The target is an anti-sigma factor antagonist from Aeromicrobium, possibly a single domain of the full protein. Its binding site is a mostly helical surface with adjoining loops, and the binder is a nanobody, numbered here sequentially along its chain.

Target sequence: MTQQLTVGVRHEDPFTVIEVAGEIDIDTAPQLRDVVVEVTDAGADRLVFDLSGVTFVDSIGLGVFVLARKKMLLRQGSVAIVAPTRRVVAIFRISGLDELFRLRPTLAAVFADADPAEPA

Starting nanobody: QVQLVESGGGLVQPGGSLRLSCAASRSNDNTWETGWYRQAPGKERESVASHLIFGAPNYADSVKGRFTISRDNAKNTVYLQMNSLKPEDTAVYYCTTYDMEELTYSWGQGTQVTVSS

Backbone model:
Amino acid sequence: MTQQLTVGVRHEDPFTVIEVAGEIDIDTAPQLRDVVVEVTDAGADRLVFDLSGVTFVDSIGLGVFVLARKKMLLRQGSVAIVAPTRRVVAIFRISGLDELFRLRPTLAAVFADADPAEPA
Amino acid sequence: QVQLVESGGGLVQPGGSLRLSCAASRSNDNTWETGWYRQAPGKERESVASHLIFGAPNYADSVKGRFTISRDNAKNTVYLQMNSLKPEDTAVYYCTTYDMEELTYSWGQGTQVTVSS
């Protein structure tokens, strides 16, 4: 039996929020990849991964986020990560991905980044 | 579908150097990880070097300080610089790539490295 991963999608205009819970690894990465492809094909161009329910991510699983970023860059969109736990943040830092993604503790912080009144 | 072709192997004396190349048949913007494995006669295949597209590369303890993985994205080529070669480095060397969209590894056919006095 494969490890459990739950992936939900909801709209918070202009964002598509991908809610992830469980473990992200080689066994579960296809489930997350399929959702990324599905929302991208449906026209999403501002993705937010809410990793509040994520308990584990390995280096193979991290590739799915970089794939998502690549797909969003091709359509001049964006990817943001909600990572409220130190464990998830550390995994991104060890892989060097904290340089590619803005990690925020909450969805509210992600939405605040999109404020057009923010200084350059 | 992506083919990997290793080259640069050969016969070399202990203490010598070789540079292995791994050319991909076409560019692949979805490459997440590149690496080198080796298999000596009668032994299991073992990782030698690996590199996520970001971050620092990883090396087997037996080759640290002697081997360096690098890549040239414009040429779709991964390299393994092997210095201070020892007889125990004798093996067939394979390059690998991992595609983050297909979620699959690709392997080359291998190139022979022989280190003997």

All structures and binding outcomes here are computed by a model, and none is measured. Each mutant is compared with the parent, meaning the best design so far.

Problem: What happens when the binder's Trp32, in CDR1, is changed to Asp?

Solution: The mutant is a far poorer predicted binder. Trp32 hydrogen-bonds to the backbone of the target's Ser59 and rests against Leu62, Gly63, Val66 and Leu97. With Asp, the model finds no reliable pose. A small, charged side chain probably cannot cover this largely nonpolar patch.

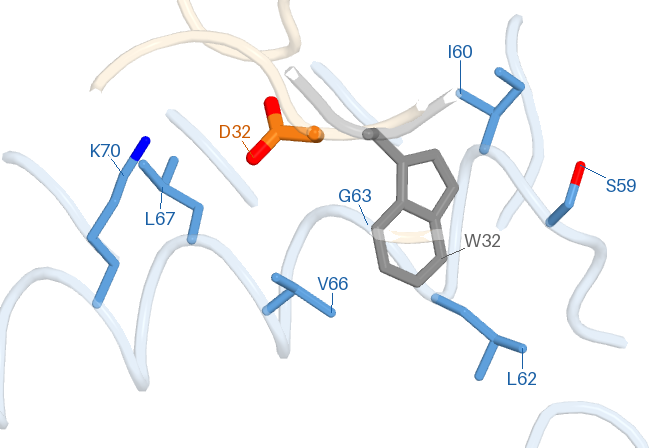
Trp32 to Asp near the target's Ser59, Leu62, Gly63 and Val66, with the old side chain gray, the new one orange and target residues blue. Here and below, any dashes link polar atoms that lie close in one sampled model; the description keeps to bonds found in a majority of the models.

Problem: How does changing Leu52 to Phe in CDR2 affect the design?

Solution: Predicted binding is poorer. Leu52 only grazes the target's Ser59 and Ser95, yet the Phe mutant cannot be placed with confidence. The rigid ring may fit badly here, though such light contacts say little about the cause.

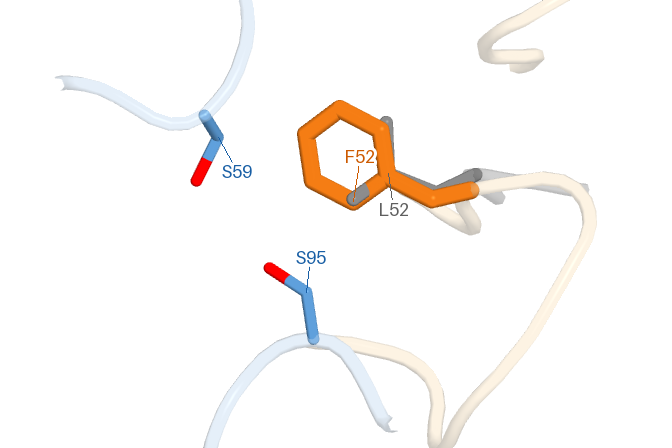
Leu52 to Phe, with the target's Ser59 and Ser95.

Problem: What follows from changing Tyr105 to Ala in CDR3?

Solution: This gives a poorer predicted binder. Tyr105 just brushes the target's Ile60, and without the ring the pose is uncertain. It may help support CDR3, since that faint contact hardly explains the loss.

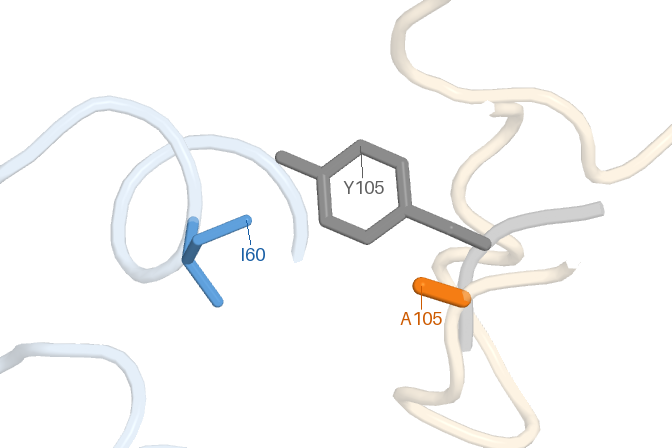
Tyr105 to Ala, with the target's Ile60.

Problem: How does the design fare with Asp29 to Leu in CDR1?

Solution: It becomes a much poorer predicted binder. Asp29 lies against the target's Lys70 and hydrogen-bonds to it through the backbone, whereas the mutant has no dependable pose. Leu keeps the backbone atoms, so the likely loss is the negative charge beside the lysine, or a loop shape that Asp favors.

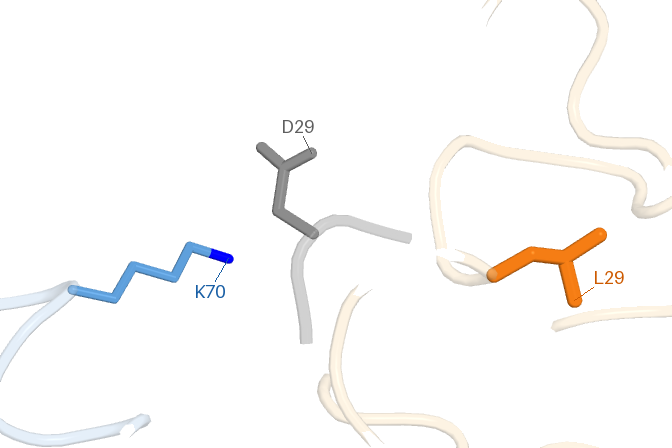
Asp29 to Leu, overlaid on the parent's pose, with the target's Lys70.

Problem: What is the effect of Glu33 to Met in CDR1?

Solution: The mutant is a better predicted binder and becomes the parent. Neither Glu nor Met touches the target consistently in this comparison, so contacts do not account for the gain. Removing a charge near a nonpolar interface is one possible reason.

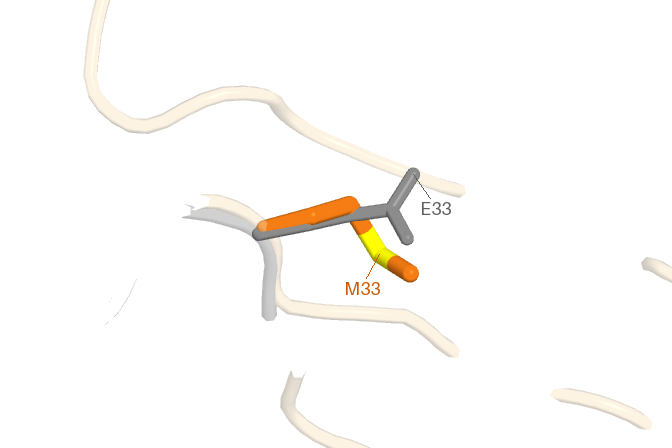
Glu33 to Met, with no target residue near enough to be drawn.

Problem: What happens when Glu101 in CDR3 is changed to Lys?

Solution: Predicted binding is far poorer. Glu101 forms a salt bridge with the target's Lys71, leans on Leu67 and makes a backbone hydrogen bond to Arg33. The mutant has no trustworthy pose, plausibly because reversing the charge turns attraction to Lys71 into repulsion.

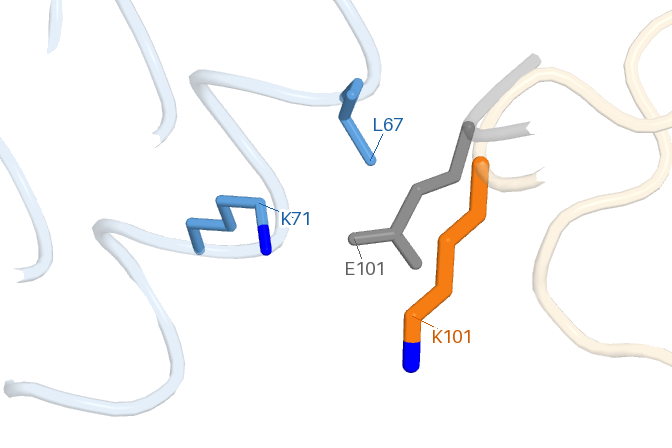
Glu101 to Lys, overlaid on the parent's pose, with the target's Leu67 and Lys71.

Problem: What does Leu103 to Gln in CDR3 do?

Solution: The result is a much poorer predicted binder. Leu103 sits against the target's Ala29, Pro30 and Arg33, while the Gln mutant settles into no clear pose. Alanine, proline and the stem of arginine offer a hydrocarbon surface, which probably suits a polar amide badly.

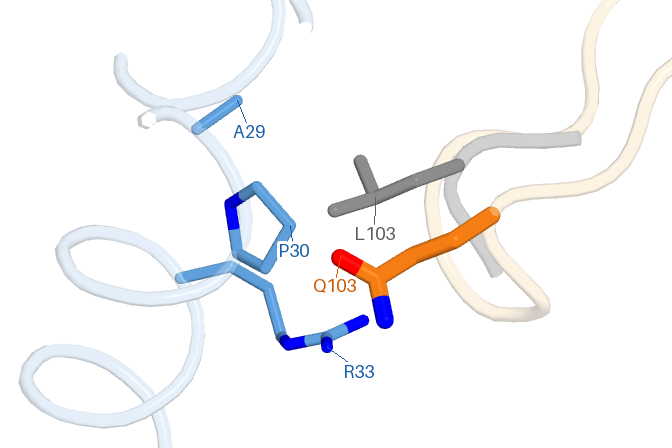
Leu103 to Gln, overlaid on the parent's pose, with the target's Ala29, Pro30 and Arg33.

Problem: How does Leu52 to Ala in CDR2 compare with the parent?

Solution: It is a far poorer predicted binder. Leu52 makes only glancing contact with the target's Ser95, but shortening it leaves the pose in doubt. Since the larger Phe also loses ground, leucine's size and shape may matter, perhaps in supporting neighboring binder residues.

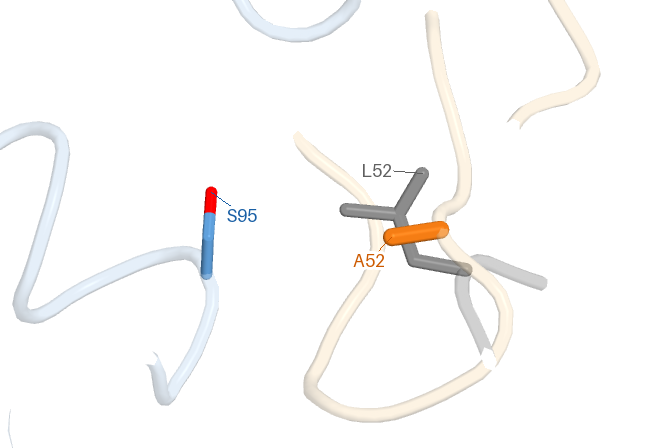
Leu52 to Ala, with the target's Ser95.

Problem: What follows from changing Leu103 to Val in CDR3?

Solution: A better predicted binder results, and it is the new parent. Val keeps leucine's contacts with the target's Ala29, Pro30 and Arg33, and the binder's Tyr98 now also reaches the target's Ile26. A shorter side chain that is still nonpolar may let CDR3 sit more snugly.

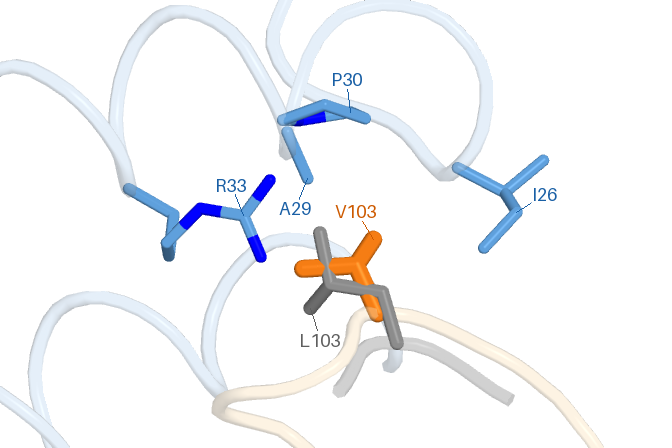
Leu103 to Val, with the target's Ile26, Ala29, Pro30 and Arg33.

Problem: How does the design fare with Trp32 to Tyr in CDR1?

Solution: This mutant is a better predicted binder and takes over as the parent. Tyr retains the hydrogen bond to the backbone of the target's Ser59 and the contacts with Ile60, Gly63 and Val66, but gives up Leu62 and Leu97. Meanwhile the binder's Leu52 settles against the target's Ser95, and its Phe54 reaches Val66. Unlike Asp, Tyr offers both an aromatic face and a hydrogen-bond donor, and its smaller ring may let CDR2 approach more closely.

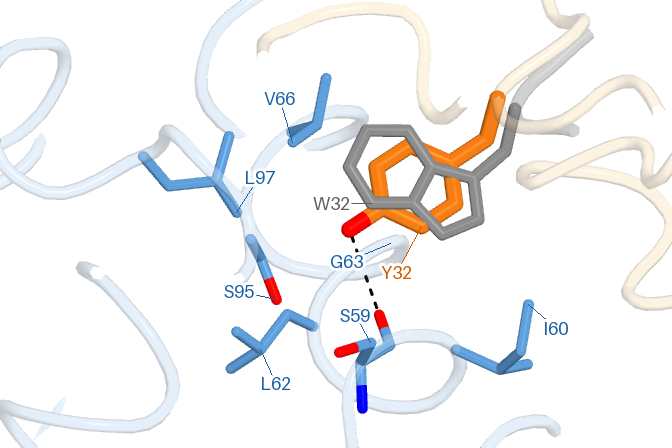
Trp32 to Tyr, with the target's Ser59, Ile60, Leu62, Gly63, Val66, Ser95 and Leu97.

Problem: What is the effect of Tyr98 to Gln in CDR3?

Solution: The change makes a far poorer predicted binder. Tyr98 lies on the target's Ile26 and Ile60, and with Gln the model cannot position the nanobody confidently. A flexible amide is probably a weak substitute for a broad ring against these isoleucines.

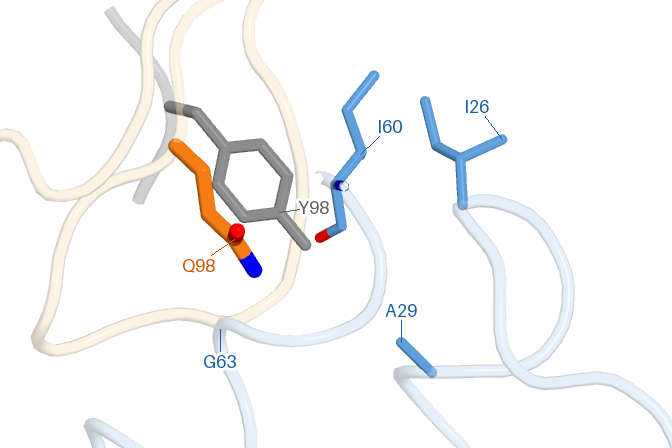
Tyr98 to Gln, with the target's Ile26, Ala29, Ile60 and Gly63.

Problem: What does Phe54 to Tyr in CDR2 do?

Solution: Predicted binding is about the same, and the parent keeps Phe. Both rings contact the target's Val66, Leu97 and Leu100, and Tyr also touches Gly96. The shared ring seems to do the work, with the hydroxyl tolerated but bringing no clear benefit.

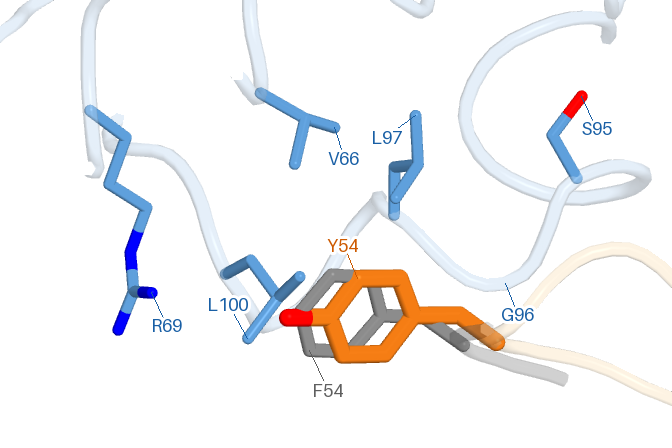
Phe54 to Tyr, with the target's Val66, Gly96, Leu97 and Leu100.

Problem: How does changing Tyr98 to His in CDR3 affect the design?

Solution: The mutant is a much poorer predicted binder. His still touches the target's Ile60 but loses Ile26. Elsewhere, the binder's Tyr32, Leu52 and Val103 lose contact with the target's Ile60, Ser95 and Ala29, respectively. Together with Gln, this suggests that a smaller, more polar residue cannot span the isoleucines, and that the wider interface loosens as a result.

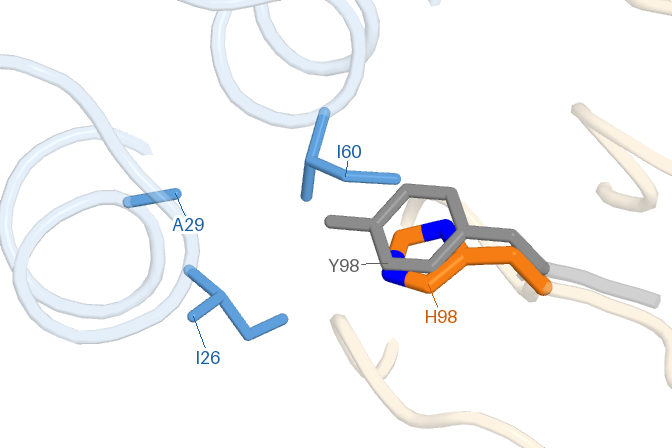
Tyr98 to His, with the target's Ile26, Ala29 and Ile60.

Problem: What happens when Leu52 in CDR2 is changed to Asn?

Solution: Predicted binding is much poorer. Asn trades leucine's packing against the target's Ser95 for a hydrogen bond to that residue's backbone, and the binder's Tyr32 loses contact with the target's Ile60. The new bond apparently does not make up for the lost packing. Taken with Phe and Ala, this points to a need for a medium-sized nonpolar side chain.

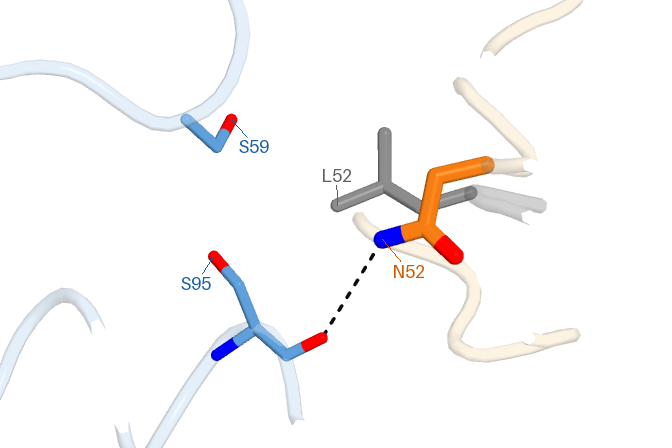
Leu52 to Asn, with the target's Ser59 and Ser95.

Problem: How does Met100 to Phe in CDR3 compare with the parent?

Solution: It is a far poorer predicted binder. Met100 lies along the target's helix at Gly63, Val66 and Leu67, whereas the Phe mutant has no well-defined pose. Both are nonpolar, so shape is the likely difference: methionine can bend into the hollow over the glycine, where a rigid ring may not fit.

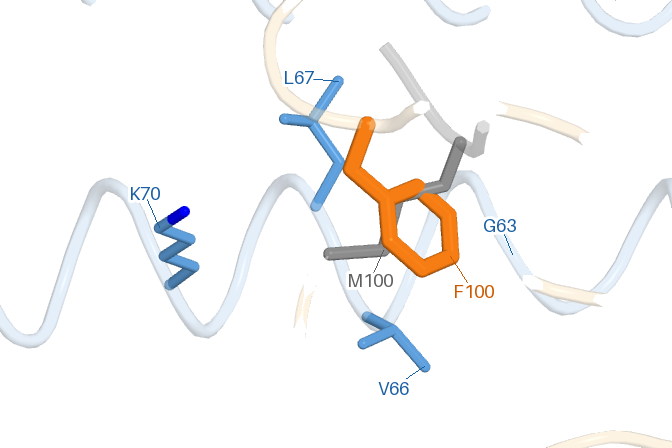
Met100 to Phe, with the target's Gly63, Val66, Leu67 and Lys70.

Problem: What follows from changing Val103 to Tyr in CDR3?

Solution: This gives a much poorer predicted binder. Tyr still touches the target's Ala29, Pro30 and Arg33, and the binder's Tyr32 even gains packing against the target's Ser59, so the contacts do not explain the drop. With Val ahead of Leu, and Gln and Tyr far behind, the position appears to prefer a compact nonpolar residue.

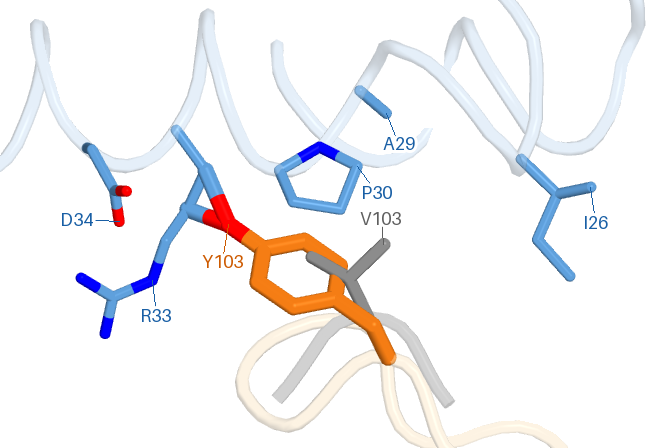
Val103 to Tyr, with the target's Ile26, Ala29, Pro30, Arg33 and Asp34.

The best design overall carries Trp32 to Tyr, Glu33 to Met and Leu103 to Val. It is a far better predicted binder than the starting nanobody, and its interface is modelled with confidence. In that model, the binder's Met33 touches the target's Ile60, Tyr105 touches Ile26, and Asp29 forms a salt bridge with Lys70.

Final sequence: QVQLVESGGGLVQPGGSLRLSCAASRSNDNTYMTGWYRQAPGKERESVASHLIFGAPNYADSVKGRFTISRDNAKNTVYLQMNSLKPEDTAVYYCTTYDMEEVTYSWGQGTQVTVSS

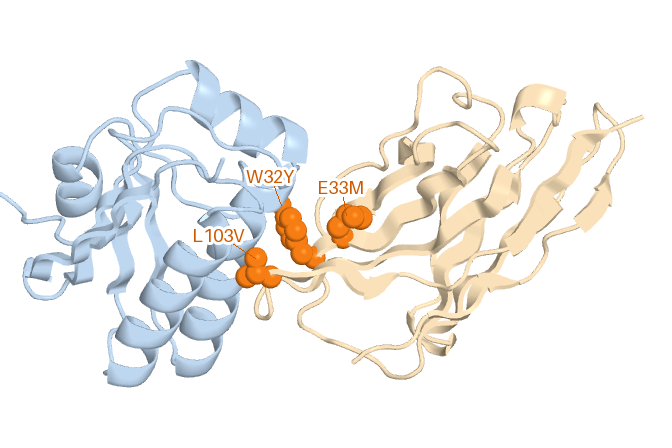
The whole final complex, with the target pale blue, the binder pale orange and side chains that differ from the start as orange spheres.

For this target, the predictions favor well-fitted nonpolar side chains at the center of the interface. Binder position 32 does best with an aromatic hydrogen-bond donor for the target's Ser59 backbone, Tyr ahead of Trp. Tyr98 covers the target's Ile26 and Ile60, flexible Met100 follows the helix at Gly63, and either Phe or Tyr at 54 meets Val66, Leu97 and Leu100. Compact Val at 103 suits the target's Ala29, Pro30 and Arg33. The binder's Leu52, Met33 and Tyr105 are also favored, although their contacts are modest.

At the edge, the predictions favor acidic partners for the target's lysines: Asp29 for Lys70 and Glu101 for Lys71. The binder's Asn30 also hydrogen-bonds to Lys70, but its importance is untested. The changes to avoid are those that remove or reverse these charges, put small polar residues at 32, 52 or 98 or an amide at 103, add rings at 52, 100 or 103, or trim 52 or 105 to Ala.